Side-chain recognition between a minibinder and a nitroreductase domain-containing protein

The target, a nitroreductase domain-containing protein: MDVSQAVAQRISTRAFKPDALSEADIREWLNQAQRAPSGGNTQPWRTIAVTGDAKDAVIRMAAPVLAANPKGQPTDRPIYPKDLWEPHEARRRKVGEMMYETLGIPREDRAARIAWFANNFRFFGAPVAAFIVIDERMGHGQWGHTGMYLQTLALLAEERGWGTCMQECWGMLRPALKDHFNLADNEMVWCAMAVGKPDPSHPVNMLRAERAPLEEIAELQGF

The starting 64-residue minibinder: VDEPDENFSLVDEVQNPEGKDPILDMLVGAIYRAVLTRADSGLSSEQVIELGEQAAAELKEALN

Folding the sequences together gives this model.
């Protein structure tokens, strides 16, 4: 698979086949992704990959925490800036409504939308979850480097016939995840990634997020 | 990231800037409990989605 093909076909996969992924394949995948660039080669990421009983233990831990903290645990690192502005808010709203349209869940059915959102914390049925851990003293540059690592993981997954879903929602449980994984004092979970063989028959995996026209995001000088 | 952000939709729907809504908070908490505790590691993606839909339907009935 060439790079352009992997980029073109990669989506946020939200329905997976139950097929297990082998330890050998996961090890090779993570080794390959180590080629992701970082400033000063600092490589600010490490991965905790869970499957089987270890994955189930994360889900069992999450249930009472989310039930007691329906808005997530307190955080100084919200997923979005307060009062997200245009055009970013409109783009976020539109892709959300497109997803719910594939699911047949109207906006007024708030309970069904919340129940669908809760499936994030079951990794959408994926057999493997990768939790990305960083040192919380890292700055915005290292956050960008971690994003390059996540995209490298996602593209390499496409080559293997796997789908992925990057999950920032696990930021709602950073304190509980730190305790669950017994992380070092300065470590935190940055995000998670669900990974497995996609279910191509599920309508939610037919969603193709829109992209802004090139003229809205690029300016060329001197050509 | 180019994926839909599920956390924003949930945060908007459960957070009321004019005040706290403890009934909505209880509803959201009950949904999390129902969806996350009814399934085991052997469930397919389809089964996970069905549990979410069933939990939503049961909660709607309980609130009416």
């Amino acid at each position: 698979m060439d790079v352009s093909q992997a980029v073109a076909q990669r989506i946020s996969t939200r329905a997976f086949k139950p097929d297990a992924l082998s330890e050998a394949d996961i090890r090779e995948w993570l080794n390959q992704a180590q080629r992701a660039p970082s400033g000063g080669n600092t490589q600010p990421w490490r991965t905790i990959a869970v499957t089987g009983d270890a994955k189930d233990a994360v889900i069992r831990m999450a249930a009472p925490v989310l039930a007691a903290n329906p808005k997530g645990q307190p955080t100084d690192r919200p997923i979005y800036p307060k009062d997200l502005w245009e055009p970013h808010e409109a783009r976020r709203r539109k892709v959300g409504e497109m997803m719910y349209e594939t699911l047949g869940i109207p906006r007024e059915d708030r309970a069904a939308r919340i129940a669908w959102f809760a499936n994030n914390f079951r990794f959408f049925g994926a057999p493997v979850a990768a939790f990305i851990v960083i040192d919380e003293r890292m700055g915005h540059g290292q956050w960008g480097h971690t994003g390059m690592y996540l995209q490298t993981l996602a593209l390499l997954a496409e080559e293997r016939g796997w789908g992925t879903c990057m999950q920032e929602c696990w930021g709602m449980l950073r304190p509980a995840l730190k305790d669950h994984f017994n992380l070092a004092d300065n470590e935190m979970v940055w995000c998670a990634m669900a990974v497995g063989k996609p279910d191509p028959s599920h309508p939610v995996n037919m969603l193709r997020a829109e992209r802004a026209p090139l003229e809205e995001i690029a300016e060329l000088q001197g050509f | 990231v180019d994926e839909p952000d599920e956390n924003f939709s949930l945060v908007d729907e459960v957070q009321n800037p004019e005040g706290k809504d403890p009934i909505l908070d209880m509803l959201v908490g009950a949904i999390y409990r129902a969806v996350l505790t009814r399934a085991d590691s052997g469930l397919s993606s389809e089964q996970v989605i069905e549990l979410g839909e069933q939990a939503a339907a049961e909660l709607k009935e309980a609130l009416n």

The site centred on a target helix that presented nonpolar Ile114, Ala115, Phe117 and Ala118, flanked by Asp109 and Arg110 at one end and Arg122 at the other. Nearby target loops supplied Pro70, Lys71 and Tyr80. The binder laid its second helix across this surface, with further contacts from its first and third. All structures and effects on binding described here were computed, and are plausible estimates rather than measurements.

1. The first variant combined Glu3→Phe and Ile31→Val. Binder Glu3 had grazed target Val95, while Ile31 had rested on target Ala111, Ile114 and Ala115. Predicted binding was essentially unchanged, and the starting design stood. Phe3 remained peripheral and Val31 still reached Ile114 and Ala115, suggesting that a smaller branched side chain sufficed.

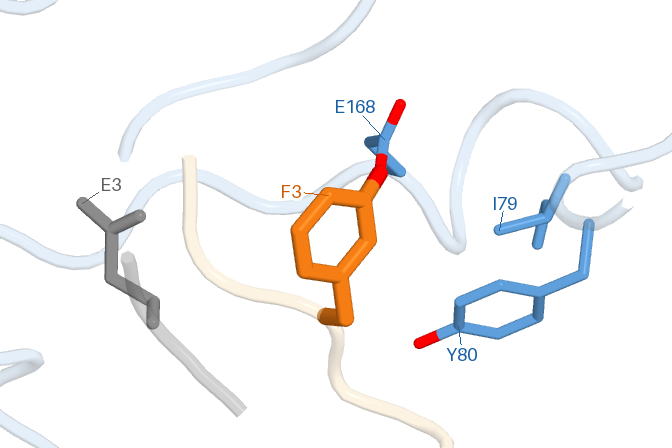
Glu3→Phe near target Ile79, Tyr80 and Glu168, with the old binder overlaid on the new pose (old side chain gray, new orange, target blue). In every panel, a dashed line is a polar contact in that particular model; some don't hold up in repeat predictions, and the text doesn't count them.

2. Glu13→Thr altered a residue that brushed target Arg110, and Ala56→Ile one that lay against target Ala111 and Ala112. The pair was predicted to weaken binding and was dropped. No reliable pose emerged, so crowding by the larger Ile56 remained a conjecture.

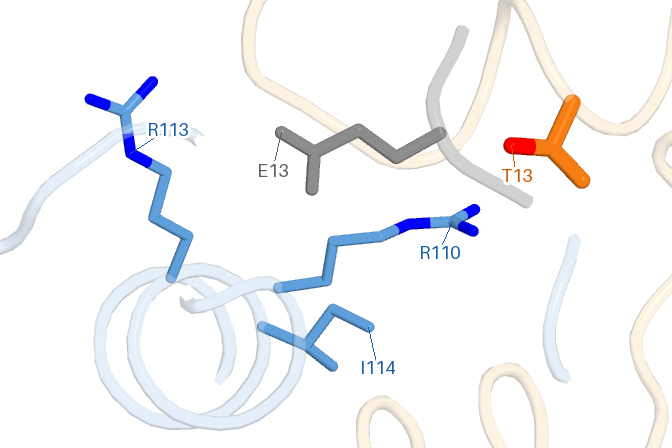
Glu13→Thr, overlaid on the earlier pose, near target Arg110, Arg113 and Ile114.

3. Glu13→Tyr replaced the same glutamate near target Arg110, alongside Arg38→Gln at a loop position with no lasting contact. This variant was predicted to strengthen binding and became the best design so far. The pose shifted, with Tyr13 lying against target Pro70 and Lys71 and Gln38 hydrogen-bonding to target Arg122. Aromatic rings suit proline and the hydrocarbon stem of lysine, but either substitution could have supplied the gain.

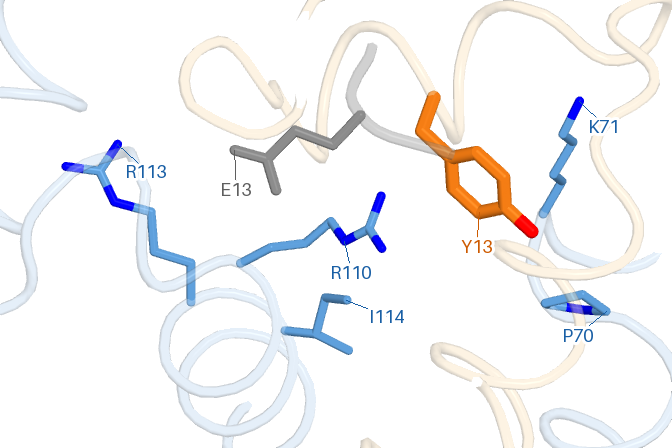
Glu13→Tyr with target Pro70, Lys71 and Arg110.

4. Next came Leu10→Ile and Gly42→Asp. The leucine had touched target Ile114 and Phe117, whereas the glycine had no steady partner. Binding was predicted to strengthen greatly, and both were carried forward. Ile10 kept the same partners, Asp42 only skirted target Arg122, and binder Val14 gained contact with target Lys71 and Phe117. The first helix may have seated better, although the contacts hardly explained so large a gain.

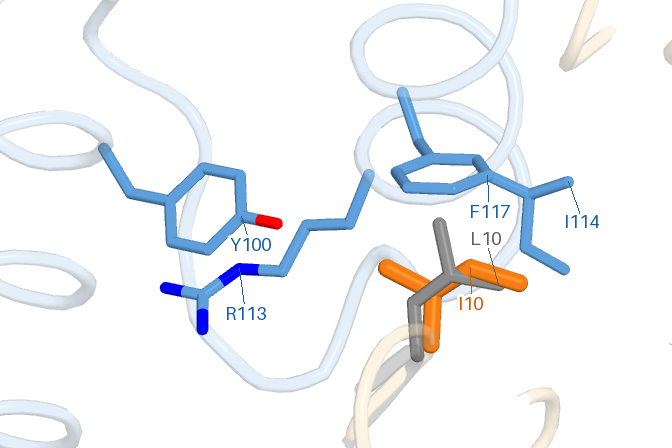
Leu10→Ile with target Tyr100, Ile114 and Phe117.

5. Val14→Phe enlarged a residue nestled among target Lys71, Phe117 and Met172, and Asp25→Phe one that met target Pro70. Together they were predicted to weaken binding severely, and neither was kept. The binder could not be placed with confidence, perhaps because one or both rings lacked room.

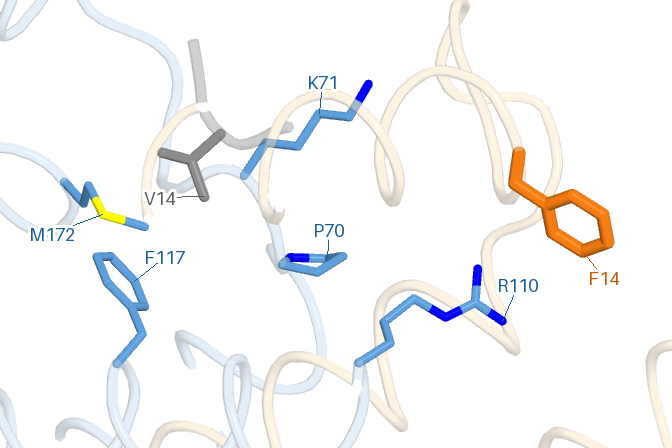
Val14→Phe, overlaid on the earlier pose, near target Lys71, Phe117 and Met172.

6. Val11→Glu was paired with Gly52→Phe. The valine had leaned on target Tyr80 and Arg92, and the glycine had just reached target Ala111 and Ala115. A large predicted weakening of binding ruled the pair out. Glu11 hydrogen-bonded to target Tyr100, Phe52 found no stable partner, and binder Val35 and Leu43 lost contacts with target Arg122. Lost nonpolar packing or added bulk could have been responsible.

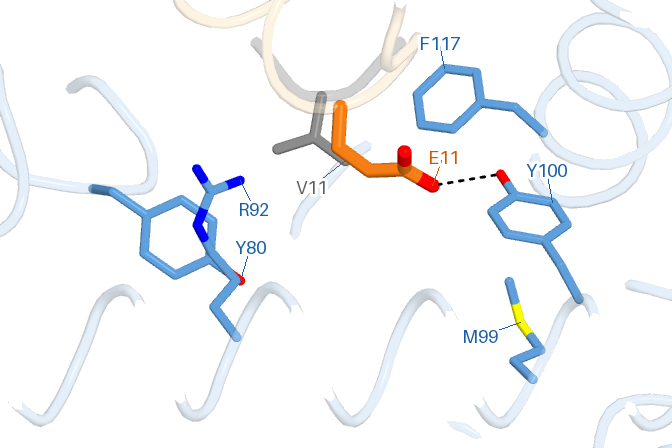
Val11→Glu with target Tyr80, Arg92 and Tyr100.

7. Phe8→Gly removed a ring lying on target Arg110 and Ile114, and Ile10→Gly a side chain on target Ile114 and Phe117. The variant was predicted to weaken binding sharply and was discarded. The glycines made only glancing contacts, probably sacrificing buried surface while loosening the backbone.

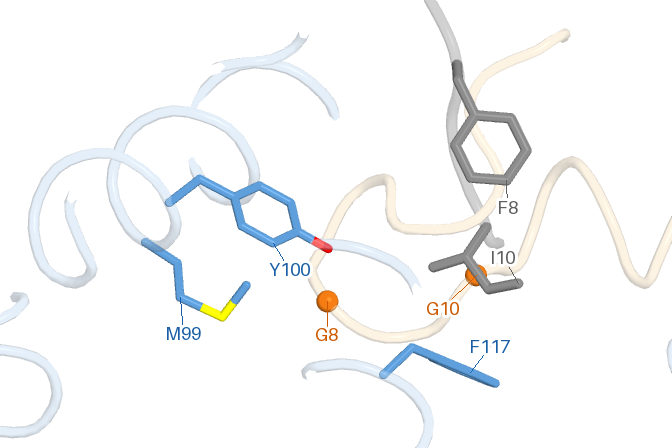
Phe8→Gly and Ile10→Gly near target Met99, Tyr100 and Phe117, with the old binder overlaid on the new pose.

8. Ser45→His and Glu53→Arg changed the third helix, where the serine had hydrogen-bonded to target His202 and the glutamate had sat beside the like-charged target Asp109. Predicted to strengthen binding, the pair joined the best design so far. His45 packed against target Trp116, Phe124 and His202 and hydrogen-bonded to target Asn119 and the Arg14 backbone. Arg53 formed a salt bridge with Asp109. Both fuller packing and the exchange of repulsion for attraction plausibly helped.

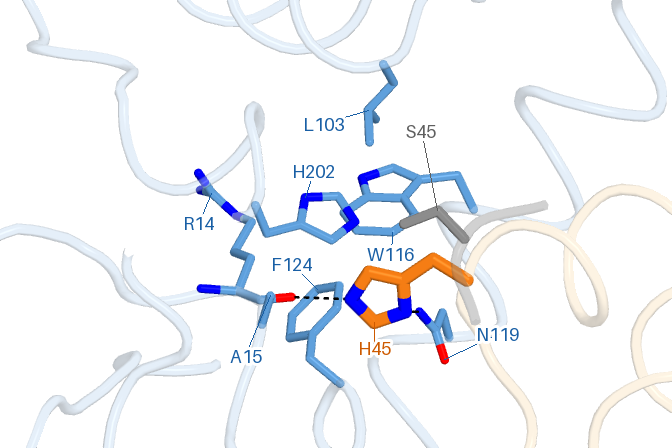
Ser45→His with target Arg14, Trp116, Asn119, Phe124 and His202.

9. Ile10→Asn accompanied Tyr32→Trp. The isoleucine had touched target Phe117, and the tyrosine had spanned target Leu66, Ala67, Pro70, Phe117 and Ala118. Binding was predicted to weaken, so both were set aside. Yet Asn10 gained hydrogen bonds to target Tyr100 and the Arg113 backbone, and Trp32 also reached target Phe121 and Met172. These additions may not have repaid the cost of burying an amide or fitting a larger ring.

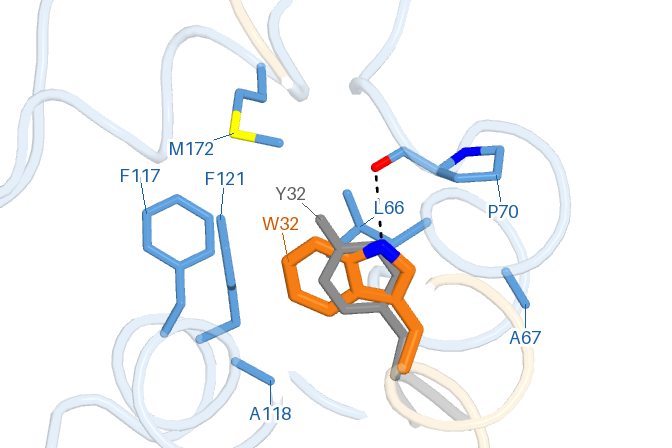
Tyr32→Trp with target Leu66, Pro70, Phe117, Phe121 and Met172.

10. Val11→Arg and Leu27→Pro replaced residues resting on target Tyr80 and Ile114, respectively. They were predicted to weaken binding and were not retained. Arg11 merely grazed Tyr80, Pro27 made no lasting contact, and binder Gln15 and Asn16 lost hydrogen bonds to the target. Proline, lacking a backbone NH, may also have disturbed the second helix.

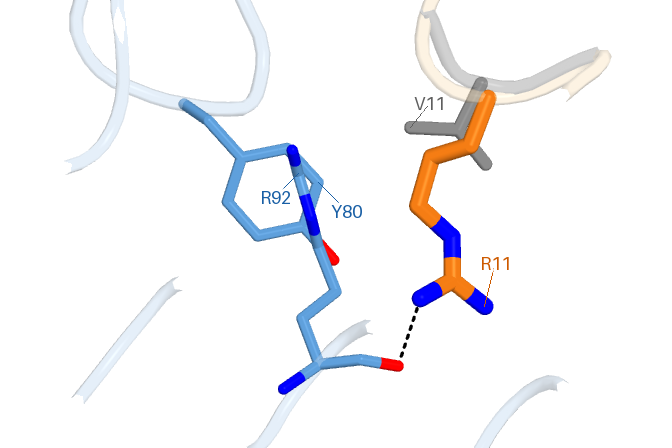
Val11→Arg with target Tyr80 and Arg92.

11. Leu43→Tyr changed a residue lying against target Arg122, and Ala56→Gly one that scarcely reached target Ala111. Predicted binding held level, leaving the best design so far in place. Tyr43 only brushed Arg122 and Gly56 had no steady partner. New contacts from binder Ala39 and Asp40 to Arg122 perhaps offset those lost by Val35 and Gln38.

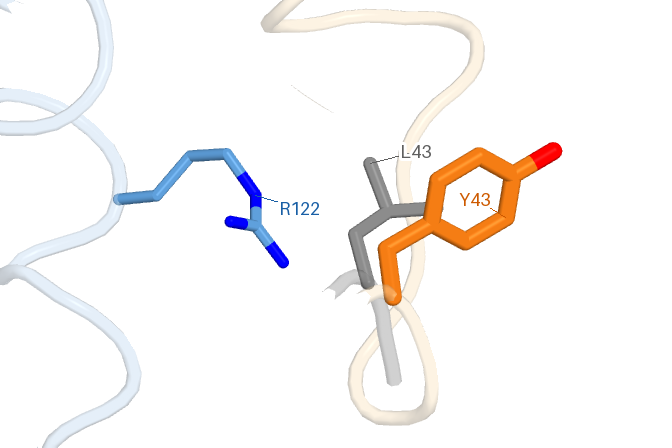
Leu43→Tyr with target Arg122.

12. Asp25→Trp and Ile31→Trp both fell in the second helix, where the aspartate had met target Pro70 and the isoleucine target Ala111, Ile114 and Ala115. The variant was predicted to weaken binding greatly and went no further. There was no dependable pose to inspect, but two indole rings may have been too bulky for this close-fitting face.

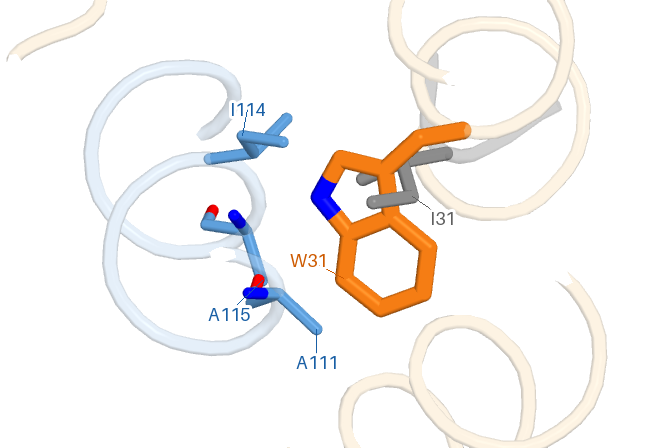
Ile31→Trp with target Ala111, Ile114 and Ala115.

13. Leu36→Phe came with Leu43→Glu. Both leucines had contacted target Arg122, and Leu36 also target Ile59, Ala63 and Phe121. Binding was predicted to weaken, and the leucines stayed. Phe36 traded Ile59 and Arg122 for target Leu66 and Ala118, while Glu43 hardly engaged Arg122. Since position 43 had tolerated tyrosine, a poorly fitting Phe36 seemed the likelier cause.

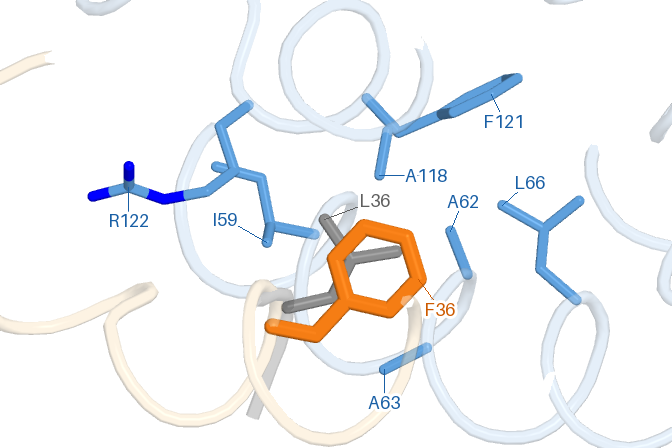
Leu36→Phe with target Ile59, Ala63, Leu66, Phe121 and Arg122.

14. Ser41→Arg and Leu43→Asp altered a loop that had held target Arg122 through the serine backbone and the leucine side chain. Little change in binding was predicted, and neither was adopted. Arg41 formed salt bridges with target Asp53 and Asp56, whereas Asp43 had no regular partner. Competition from water may have limited the value of these ion pairs.

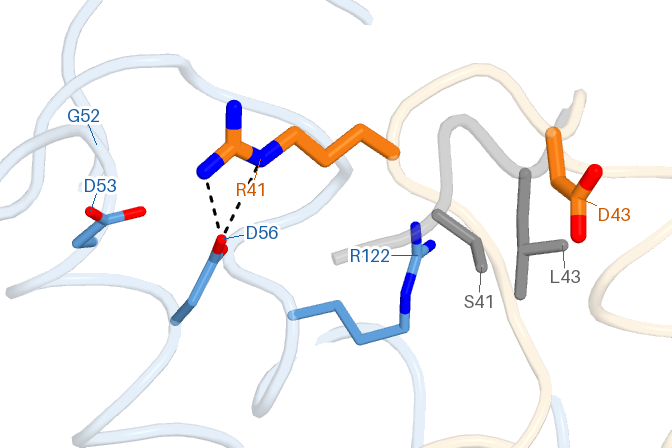
Ser41→Arg and Leu43→Asp with target Asp53, Asp56 and Arg122.

15. Asp5→Trp replaced a salt-bridge partner of target Arg110, and Asn16→Leu a residue whose backbone hydrogen-bonded to target Lys71. The combination, predicted to weaken binding, was rejected. Neither new residue settled on the target, and binder Gln15 lost its hold on target Ile79 and Tyr80. Polar interactions had apparently been surrendered with no packing in return.

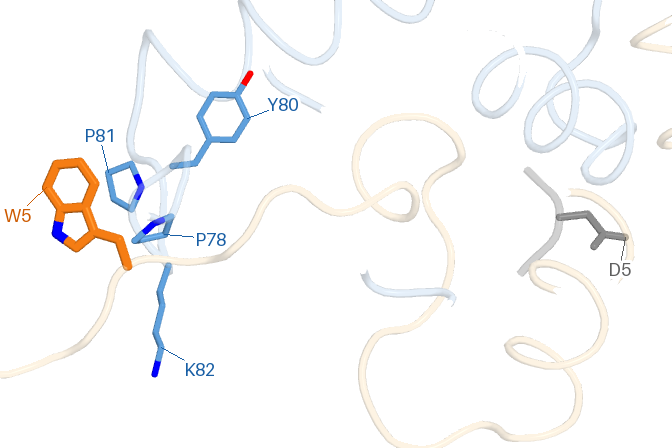
Asp5→Trp near target Pro78, Tyr80, Pro81 and Lys82, with the old binder overlaid on the new pose.

16. Tyr32→Phe was combined with Ser41→Glu. The tyrosine had hydrogen-bonded to the backbone of target Pro70, and the serine backbone to target Arg122. Predicted binding stayed about the same, as did the choice of best design so far. Phe32 lost the hydrogen bond but kept most of the packing, and Glu41 preserved the backbone bond. The ring at position 32 therefore seemed more important than its hydroxyl.

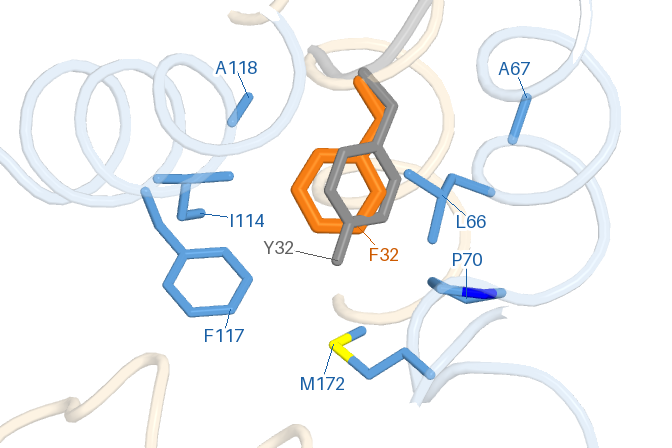
Tyr32→Phe with target Leu66, Pro70, Ile114, Phe117 and Ala118.

17. Glu6→Asn and Leu27→Pro affected residues that had, respectively, made a backbone hydrogen bond to target Arg107 and leaned on target Ile114. This pair was predicted to weaken binding and was left behind. Asn6 kept its bond but Pro27 lost its packing, which pointed to the proline, as in variant 10, without isolating it.

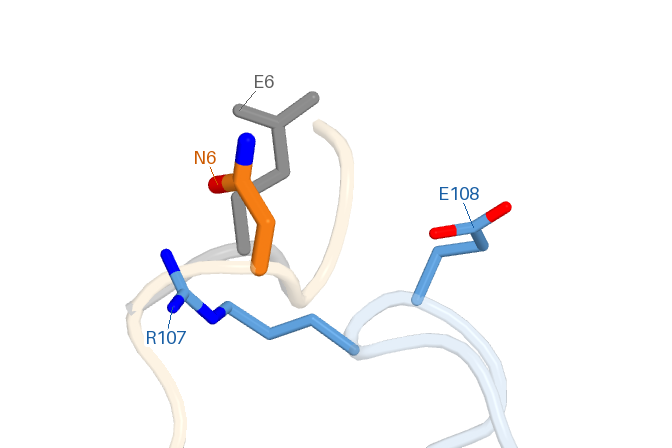
Glu6→Asn with target Arg107 and Glu108.

18. Asp25→Leu replaced the acid beside target Pro70, and Arg53→Leu the salt-bridge partner of target Asp109. Binding was predicted to weaken drastically, and both charged residues were retained. No trustworthy pose resulted. Losing the salt bridge may have mattered, although every variant with a hydrophobic residue at position 25 had fared similarly.

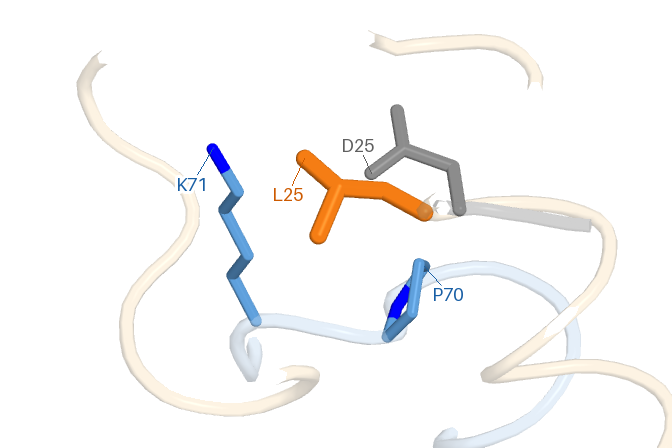
Asp25→Leu, overlaid on the earlier pose, near target Pro70 and Lys71.

Variant 8 was the best overall and was predicted to bind far more strongly than the start. It carried Leu10→Ile, Glu13→Tyr, Arg38→Gln, Gly42→Asp, Ser45→His and Glu53→Arg.

Its sequence: VDEPDENFSIVDYVQNPEGKDPILDMLVGAIYRAVLTQADSDLSHEQVIELGRQAAAELKEALN

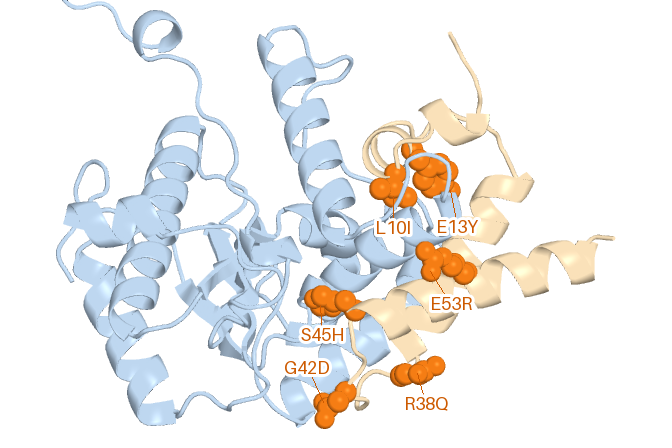
The final complex, with the target pale blue, the binder pale orange and side chains that differ from the start as orange spheres.

The predictions favored a nonpolar, closely sized face on the binder's second helix: aliphatic residues at 27, 28 and 31 against target Ile114, tyrosine or phenylalanine at 32, and leucine at 36. Earlier in the chain, they favored aromatic rings at 8 and 13 and compact hydrophobic residues at 10, 11 and 14, around target Phe117 and Tyr80. The preferred polar partners were binder His45 near target Asn119, Arg53 opposite target Asp109, and Asp5 opposite target Arg110. Binder positions 3, 41 and 43 appeared tolerant.

Because substitutions came in pairs, individual roles remained inferences. Within that limit, the predictions argued against hydrophobic replacements for binder Asp25, proline at 27, glycine at 8 and 10, charge at 11, and aromatic bulk at 14, 31, 36 or 52.